Engineer: The target is a DinB-like domain-containing protein from Propionibacteriaceae, with this sequence: MSDATVILHDLVGRIRDEAASVCDGLAEEHARYQVNPGTNTICWLLWHTAREIDSQIHQALGGPQLWDEWADRLGLSLPPARLGSGATGYGQNPDDVIYVVAPVDDLLEYLTETCDETDALIDGLGVDDLGRIIDAAWNPPVTLSVRLVSILADALQHIGQAALVRGVAERATAE

The starting design is a 72-residue minibinder: MSVREAAKKIVEKEVEKYKEEIEGITEENEDSVIRYIAGELMMANAGLMEKYNPYEAFRELVEFLKEIVAEQ

Modelled complex:
């Protein structure tokens, strides 16, 4: 296992552990809380984080998305006029955030399984794979290492946002 | 290449994949459908995420998609 792979696993572990920490003892009403109308909820942030890792990691490294099964298991009913089960939430209309509702434990499980799958796929990488060009249409071309760091850093940012929302929600509903 | 030029090239190359979604646009769902397509293009094209300000890239994709929708 290369030093780079150890670092990538550490980053994945931080996402998994911070998500679990944010969800520990979290009330379902706080998971649906919006700081302001149209702002992302913890439900949405957990779903979106899992969706973007799942989608982008499998695009880069191959294999089927976990979403192929998780879409049915979560049972999300996004409005038909807004768009269906293929969505990742990236750029989503703020009015649609409130429709992303599922039990916190189910959302955390999907995210955790996505992290576990990411670790398994990283384990299949050799040190030479990280320099591999995965998108040659750009100058400089996008390498696998750049893509992996980008995906995981963005995921951790979203979990940090979820932690902030939790703190706001709990203070706003104290008493 | 500018973020605007990059976005235009991507929309021109890939929008046909979404023709059924575009044909299904109504006044009520237009913003959501356009945002969905733009988001999928962002996720599928690593260079938009990695080489540009992602907020600008997303807005440019939305702008060109709106132009295509308006031509219907």
């Amino acid at each position: 296992m290369s030093d780079a792979t150890v670092i990538l696993h550490d980053l994945v572990g931080r996402i998994r552990d911070e998500a679990a920490s944010v969800c520990d003892g979290l009330a379902e009403e706080h998971a649906r809380y919006q700081v302001n109308p149209g702002t992302n909820t913890i439900c949405w942030l957990l779903w979106h984080t899992a969706r973007e890792i799942d989608s982008q990691i499998h695009q880069a490294l191959g294999g089927p998305q976990l979403w192929d099964e998780w879409a049915d298991r979560l049972g999300l009913s996004l409005p038909p006029a807004r768009l269906g089960s293929g969505a990742t939430g990236y750029g989503q209309n703020p009015d649609d955030v409130i429709y992303v509702v599922a039990p916190v434990d189910d959302l955390l499980e999907y995210l955790t399984e996505t992290c576990d799958e990411t670790d398994a796929l990283i384990d299949g990488l050799g040190v030479d794979d990280l320099g591999r060009i995965i998108d040659a249409a750009w100058n400089p071309p996008v390498t696998l290492s750049v893509r992996l760091v980008s995906i995981l850093a963005d995921a951790l940012q979203h979990i940090g946002q979820a932690a902030l929302v939790r703190g706001v929600a709990e203070r706003a509903t104290a008493e | 290449m500018s973020v605007r030029e990059a976005a235009k090239k991507i929309v021109e190359k890939e929008v046909e994949k979404y023709k059924e979604e575009i044909e299904g646009i109504t006044e009520e769902n237009e913003d959501s459908v356009i945002r969905y397509i733009a988001g999928e293009l962002m996720m599928a094209n690593a260079g938009l995420m990695e080489k540009y300000n992602p907020y600008e890239a997303f807005r440019e994709l939305v702008e060109f998609l709106k132009e295509i929708v308006a031509e219907q």

How does it sit on the target?

Analyst: All structures and binding changes here are computed predictions, not measurements. On the binder's second helix, S32, R35 and Y36 meet the target between R82 and D96. Binder M42, M43, M49 and F58 gather around target Y90. On the binder's third helix, E50 reaches target R147 and S150, while L48 and K51 join binder A6, I10 and Y52 around target W138.

Engineer: Binder S32 touches target R82 and hydrogen-bonds to D96, and binder M42 rests on target Y90. What does S32L+M42I do?

Analyst: The mutant is a poorer predicted binder. L32 touches target P80 instead, and I42 has no lasting target contact. Losing either the polar bond or methionine's reach could be responsible.

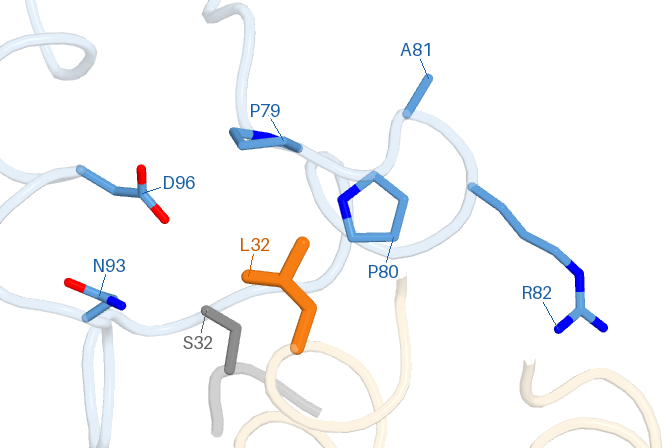
S32L near target P80, R82 and D96, with the old side chain gray, the new one orange and target residues blue. The close-ups each come from a single predicted structure, whose polar contacts are dashed; the text follows the consensus of the predictions, so the two can differ.

Engineer: What about S32E+K51Y? Binder K51 lies against target W138 and P140, bonding to the proline's backbone.

Analyst: It is predicted to be neutral, so the starting design stays. Y51 keeps those contacts and adds target V142. E32 forms a salt bridge with target R82 but sits near the negative D96, so attraction and repulsion may cancel.

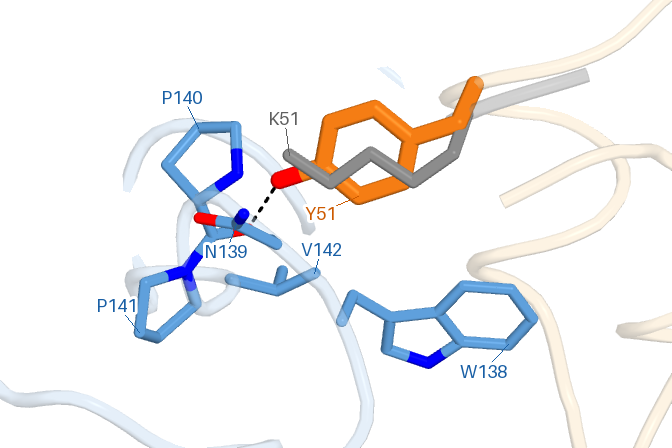
K51Y beside target W138, P140 and V142.

Engineer: Binder R35 lies along target G91 and N93, bonding to the G91 backbone, and binder Y36 touches target L83 and A87. How does R35Y+Y36S fare?

Analyst: It is far inferior by the score, with no reliable placement on the target. Arginine's bond or tyrosine's broad ring may be missed, but the pair doesn't say which.

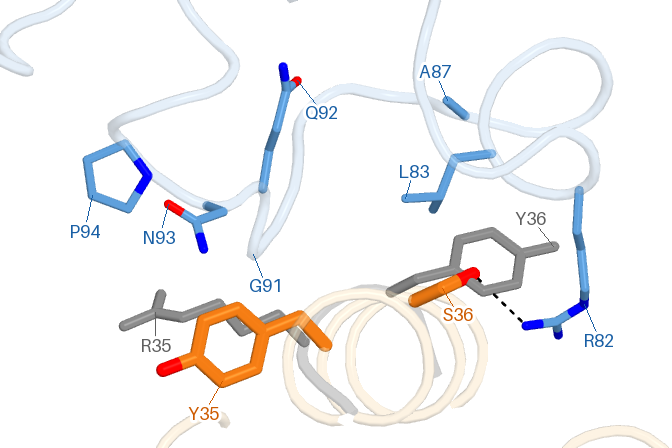
R35Y+Y36S near target L83, A87, G91 and N93.

Engineer: Binder D31, on the second helix, hydrogen-bonds to target N93. What happens with D31N?

Analyst: It is predicted to be beneficial and becomes the best design so far, so later mutants carry it. N31 only grazes N93, while binder E40 gains a hydrogen bond to target T88. Removing a negative charge may let the helix settle differently, though the local contact doesn't explain the gain.

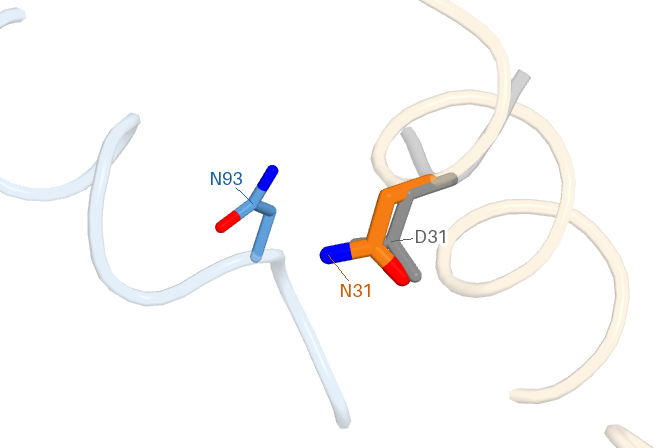
D31N beside target N93.

Engineer: Y36L+E40R changes that glutamate bonded to target T88, plus the tyrosine on target L83 and A87. What is the result?

Analyst: It is a much poorer predicted binder, and its position is uncertain. Arginine cannot accept a hydrogen bond as glutamate does, and leucine offers less surface than tyrosine. Either might matter.

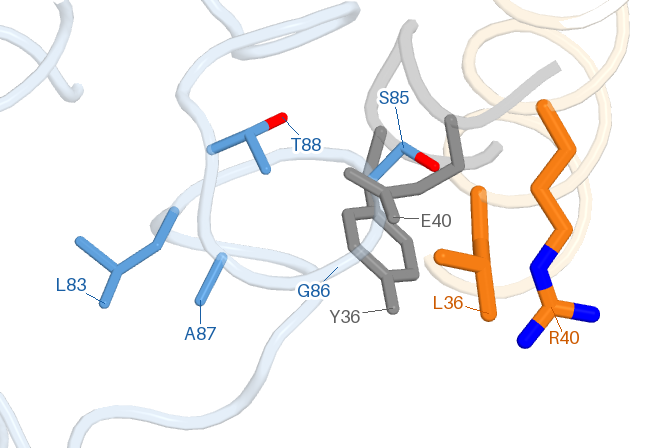
Y36L+E40R near target L83, A87 and T88.

Engineer: And K51Q alone, at the lysine against target W138 and P140?

Analyst: That is predicted to be strongly deleterious, leaving no trustworthy pose. Since tyrosine is tolerated alongside S32E, the position may need nonpolar surface more than charge, and glutamine offers less of it.

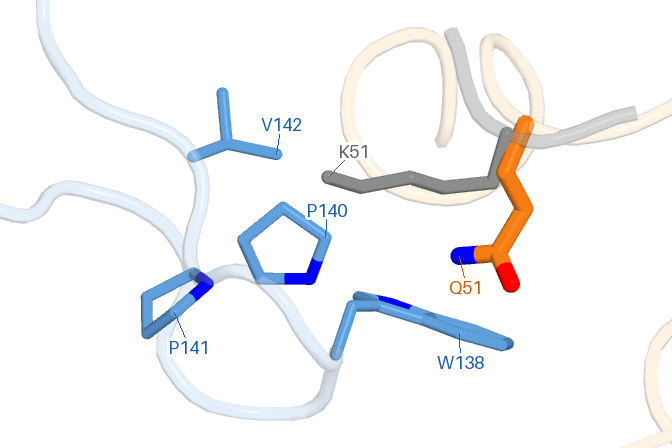
K51Q beside target W138 and P140.

Engineer: In the best design so far, binder E50 touches target V146 and hydrogen-bonds to S150. What does E50Q do?

Analyst: It is inferior by the score. Q50 still bonds to S150 but leaves V146. With the positive target R147 nearby, the lost negative charge may also count.

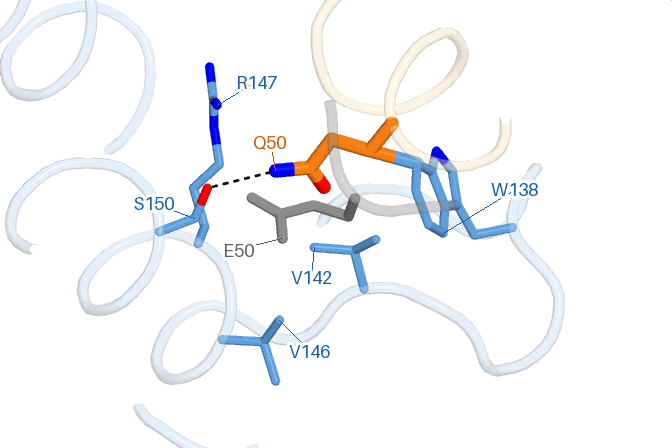
E50Q among target V146, R147 and S150.

Engineer: Binder E21, on the first helix, now touches target L83, and binder S32 bonds to target N93 and D96. How about E21Y+S32Q?

Analyst: The mutant is a far poorer predicted binder and cannot be placed with confidence. Both side chains grow, but there are no dependable contacts to show which causes trouble.

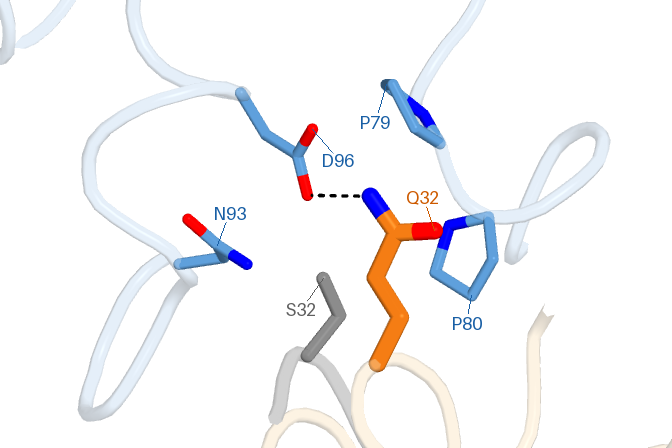
S32Q near target P80, N93 and D96.

Engineer: Binder Y52 sits in a loop against target W138. What comes of Y52M?

Analyst: It is about level by the score and is not kept. M52 still meets W138, suggesting that a flexible nonpolar chain can replace the ring. The backbone of binder L48 gains bonds to target D135 and W138, while binder A6 leaves W138 and binder M43 and A46 lose contact with target R147.

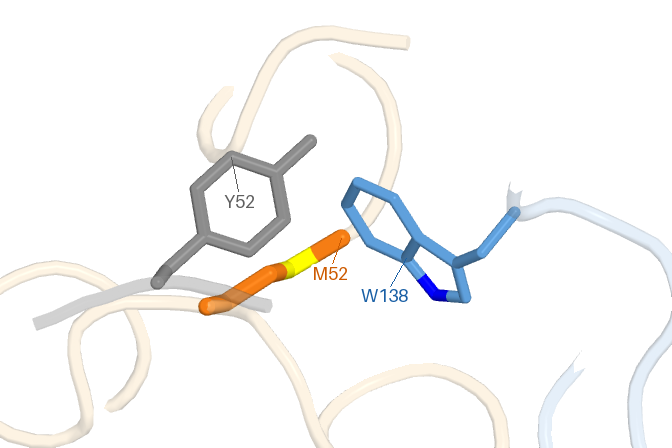
Y52M beside target W138.

Engineer: Y18F+Y52G changes the same loop residue, along with binder Y18 on the first helix, which has no consistent target contact. How does it compare?

Analyst: It is predicted to be highly deleterious, with no clear binding arrangement. Glycine probably uncovers target W138 and loosens the loop, though Y18F could affect the binder's own fold.

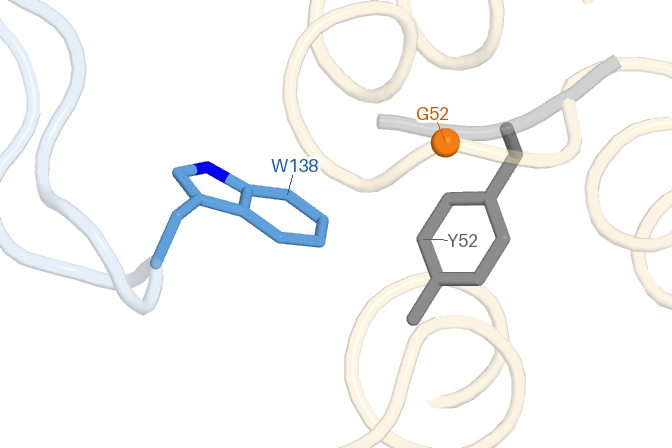
Y52G beside target W138, with the mutant laid onto the earlier design's pose.

Engineer: Binder A6 touches target W138, and N45, in a binder loop, just brushes target D135. What about A6M+N45V?

Analyst: It is much inferior by the score, and its placement is unresolved. Methionine might crowd W138, or the branched valine might distort the turn into the binder's third helix.

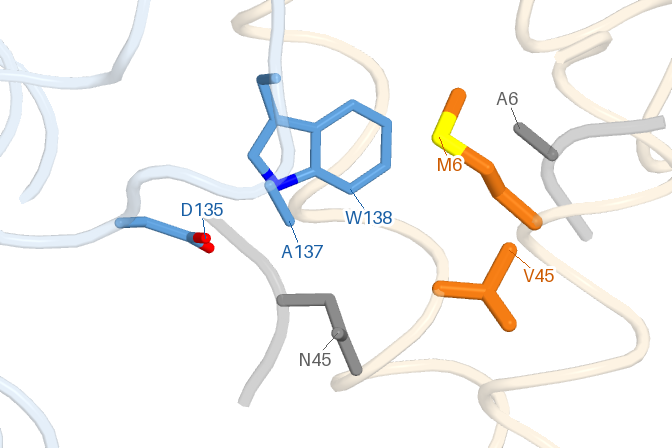
A6M+N45V overlaid on the earlier design's pose, near target D135 and W138.

Engineer: R35V+Y36E returns to the arginine on target G91 and N93 and the tyrosine on target L83 and A87. What is predicted?

Analyst: This mutant is a much poorer predicted binder, without a credible pose. As with R35Y+Y36S, it removes both a long hydrogen-bond donor and an aromatic ring, which plausibly hold this target loop.

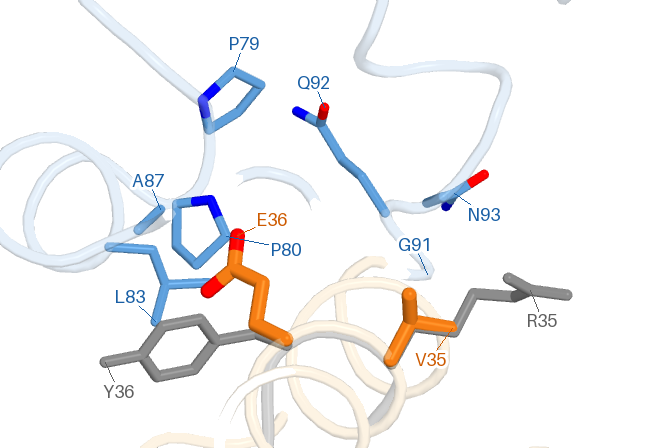
R35V+Y36E overlaid on the earlier design's pose, near target L83, A87, G91 and N93.

Engineer: Binder L48 rests on target W138, and F58, on the binder's fourth helix, covers target Y90 and G91. And L48D+F58R?

Analyst: It is predicted to be severely deleterious, and no dependable complex emerges. Both substitutions put charges into nonpolar contacts, where shedding water is likely to be costly.

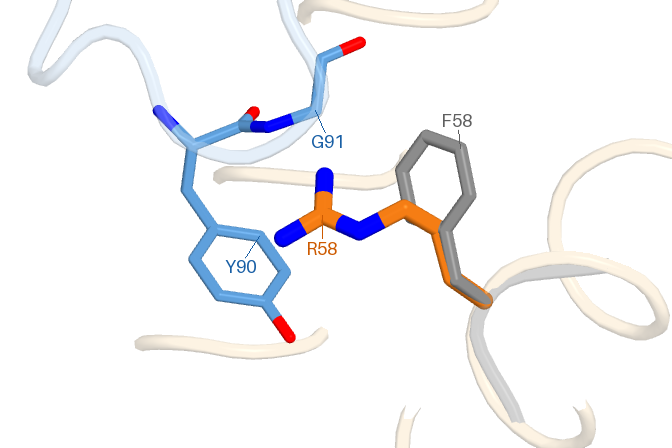
F58R on the earlier design's pose, beside target Y90 and G91.

Engineer: What does S32H+R35S do to the serine bonded to target N93 and D96 and the arginine bonded to target G91?

Analyst: The mutant is a poorer predicted binder. H32 keeps the serine's bonds and leans on N93, but S35 only skims target Y90 and G91. That suggests the lost arginine is the cost, although contacts also shift elsewhere.

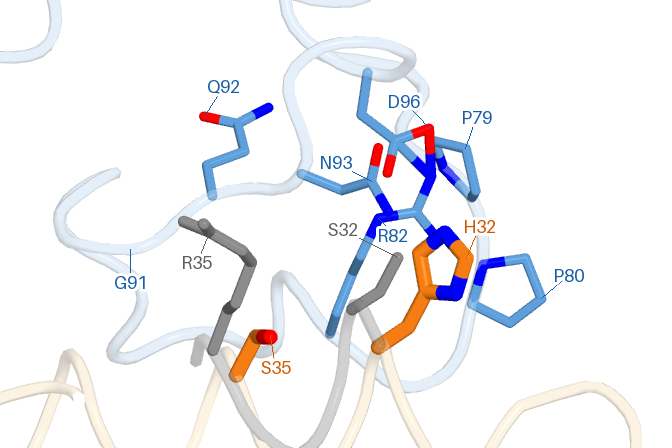
S32H+R35S near target G91, N93 and D96.

Engineer: How about E50G, at the glutamate meeting target V146 and S150?

Analyst: It is far inferior by the score, with no settled pose. The drop exceeds that of E50Q, perhaps because glycine gives up the S150 bond as well as the charge, and tends to destabilize helices.

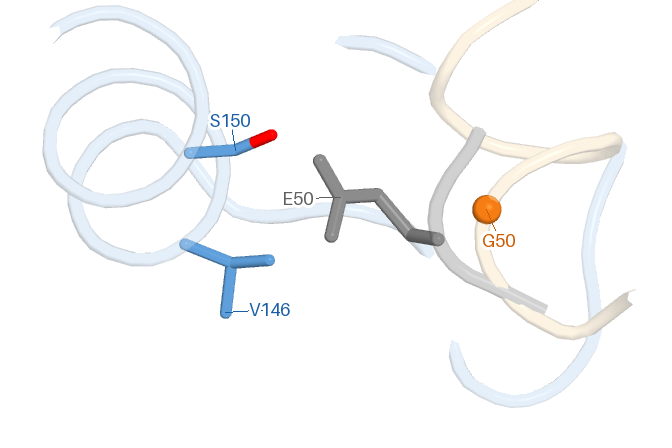
E50G on the earlier design's pose, beside target V146 and S150.

Engineer: Binder A44 ends the second helix, grazing target Q59, and binder A46 starts the third, against target V142 and R147. What does A44G+A46P give?

Analyst: It is a better predicted binder and becomes the best design so far, with both substitutions carried forward. G44 still grazes Q59, and P46 rests on R147. The backbone bond of binder M43 moves from target R147 to Q59, and binder E50 leaves target V146 to lie against R147 and S150. Glycine suits a helix end and proline a helix start, so they may shape the turn favorably, but neither can take the credit alone.

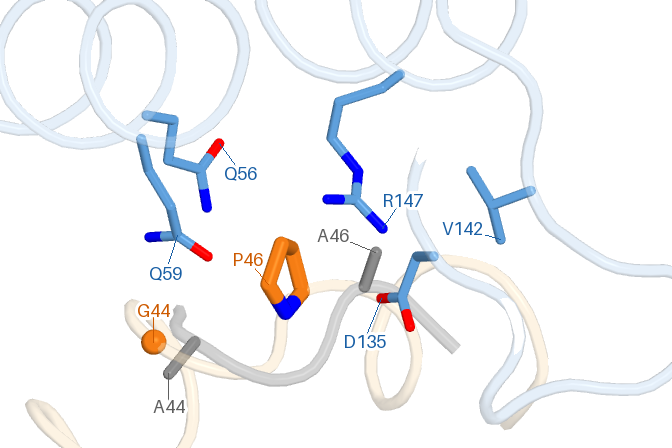
A44G+A46P near target Q59, V142 and R147.

Engineer: Binder R35 still lies along target G91 and N93, bonded to the G91 backbone. What does R35V do by itself?

Analyst: It is predicted to be strongly deleterious. V35 scarcely reaches G91, and binder S32 loses its bonds to target N93 and D96. Arginine appears both to grip the loop and to keep its neighbor in position.

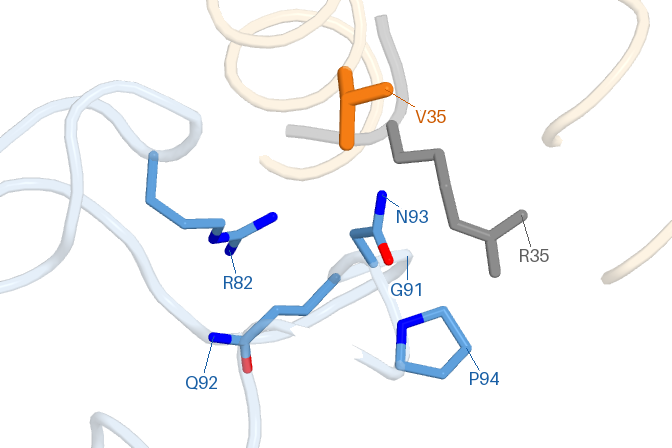
R35V near target G91, Q92 and N93.

Engineer: Which design is best overall?

Analyst: The one carrying D31N+A44G+A46P. It is a far better predicted binder than the start, with a confidently modelled interface, and its sequence is: MSVREAAKKIVEKEVEKYKEEIEGITEENENSVIRYIAGELMMGNPGLMEKYNPYEAFRELVEFLKEIVAEQ

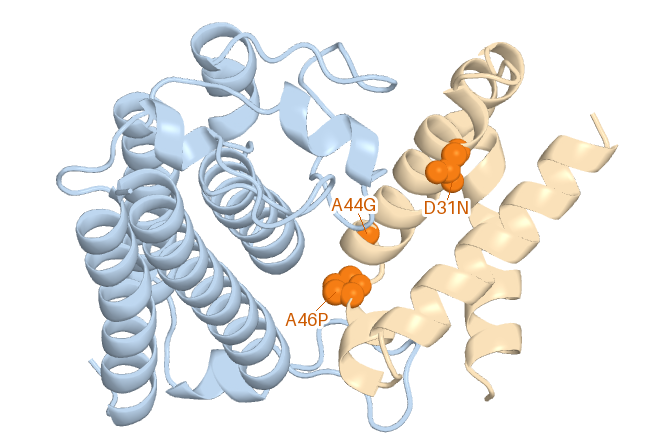
The final complex, with the target pale blue, the binder pale orange and the side chains changed by D31N+A44G+A46P as orange spheres.

Engineer: So what does this target want from a binder?

Analyst: The clearest evidence comes from single substitutions. The predictions favor arginine at binder position 35, reaching the target G91 backbone, and glutamate at 50, which in the final design bonds to target S150 and forms a salt bridge with R147. They prefer asparagine to aspartate at binder 31, and lysine to glutamine at 51, where tyrosine may also serve.

They also favor nonpolar cover for the target's aromatic rings: binder M42, M43, M49 and F58 around Y90, and binder I10, L48 and either tyrosine or methionine at 52 around W138. Binder I10, M43 and M49 are supported by their contacts alone. Paired substitutions support glycine at binder 44 with proline at 46 and, less directly, keeping binder S32 and E40 for hydrogen bonds and Y36 for packing.

The predictions argue against shortening binder R35 and against neutralizing or removing the E50 side chain. With less certainty about individual causes, they also disfavor glycine at binder 52 and charges at 48 and 58, where the binder lies against the target's rings.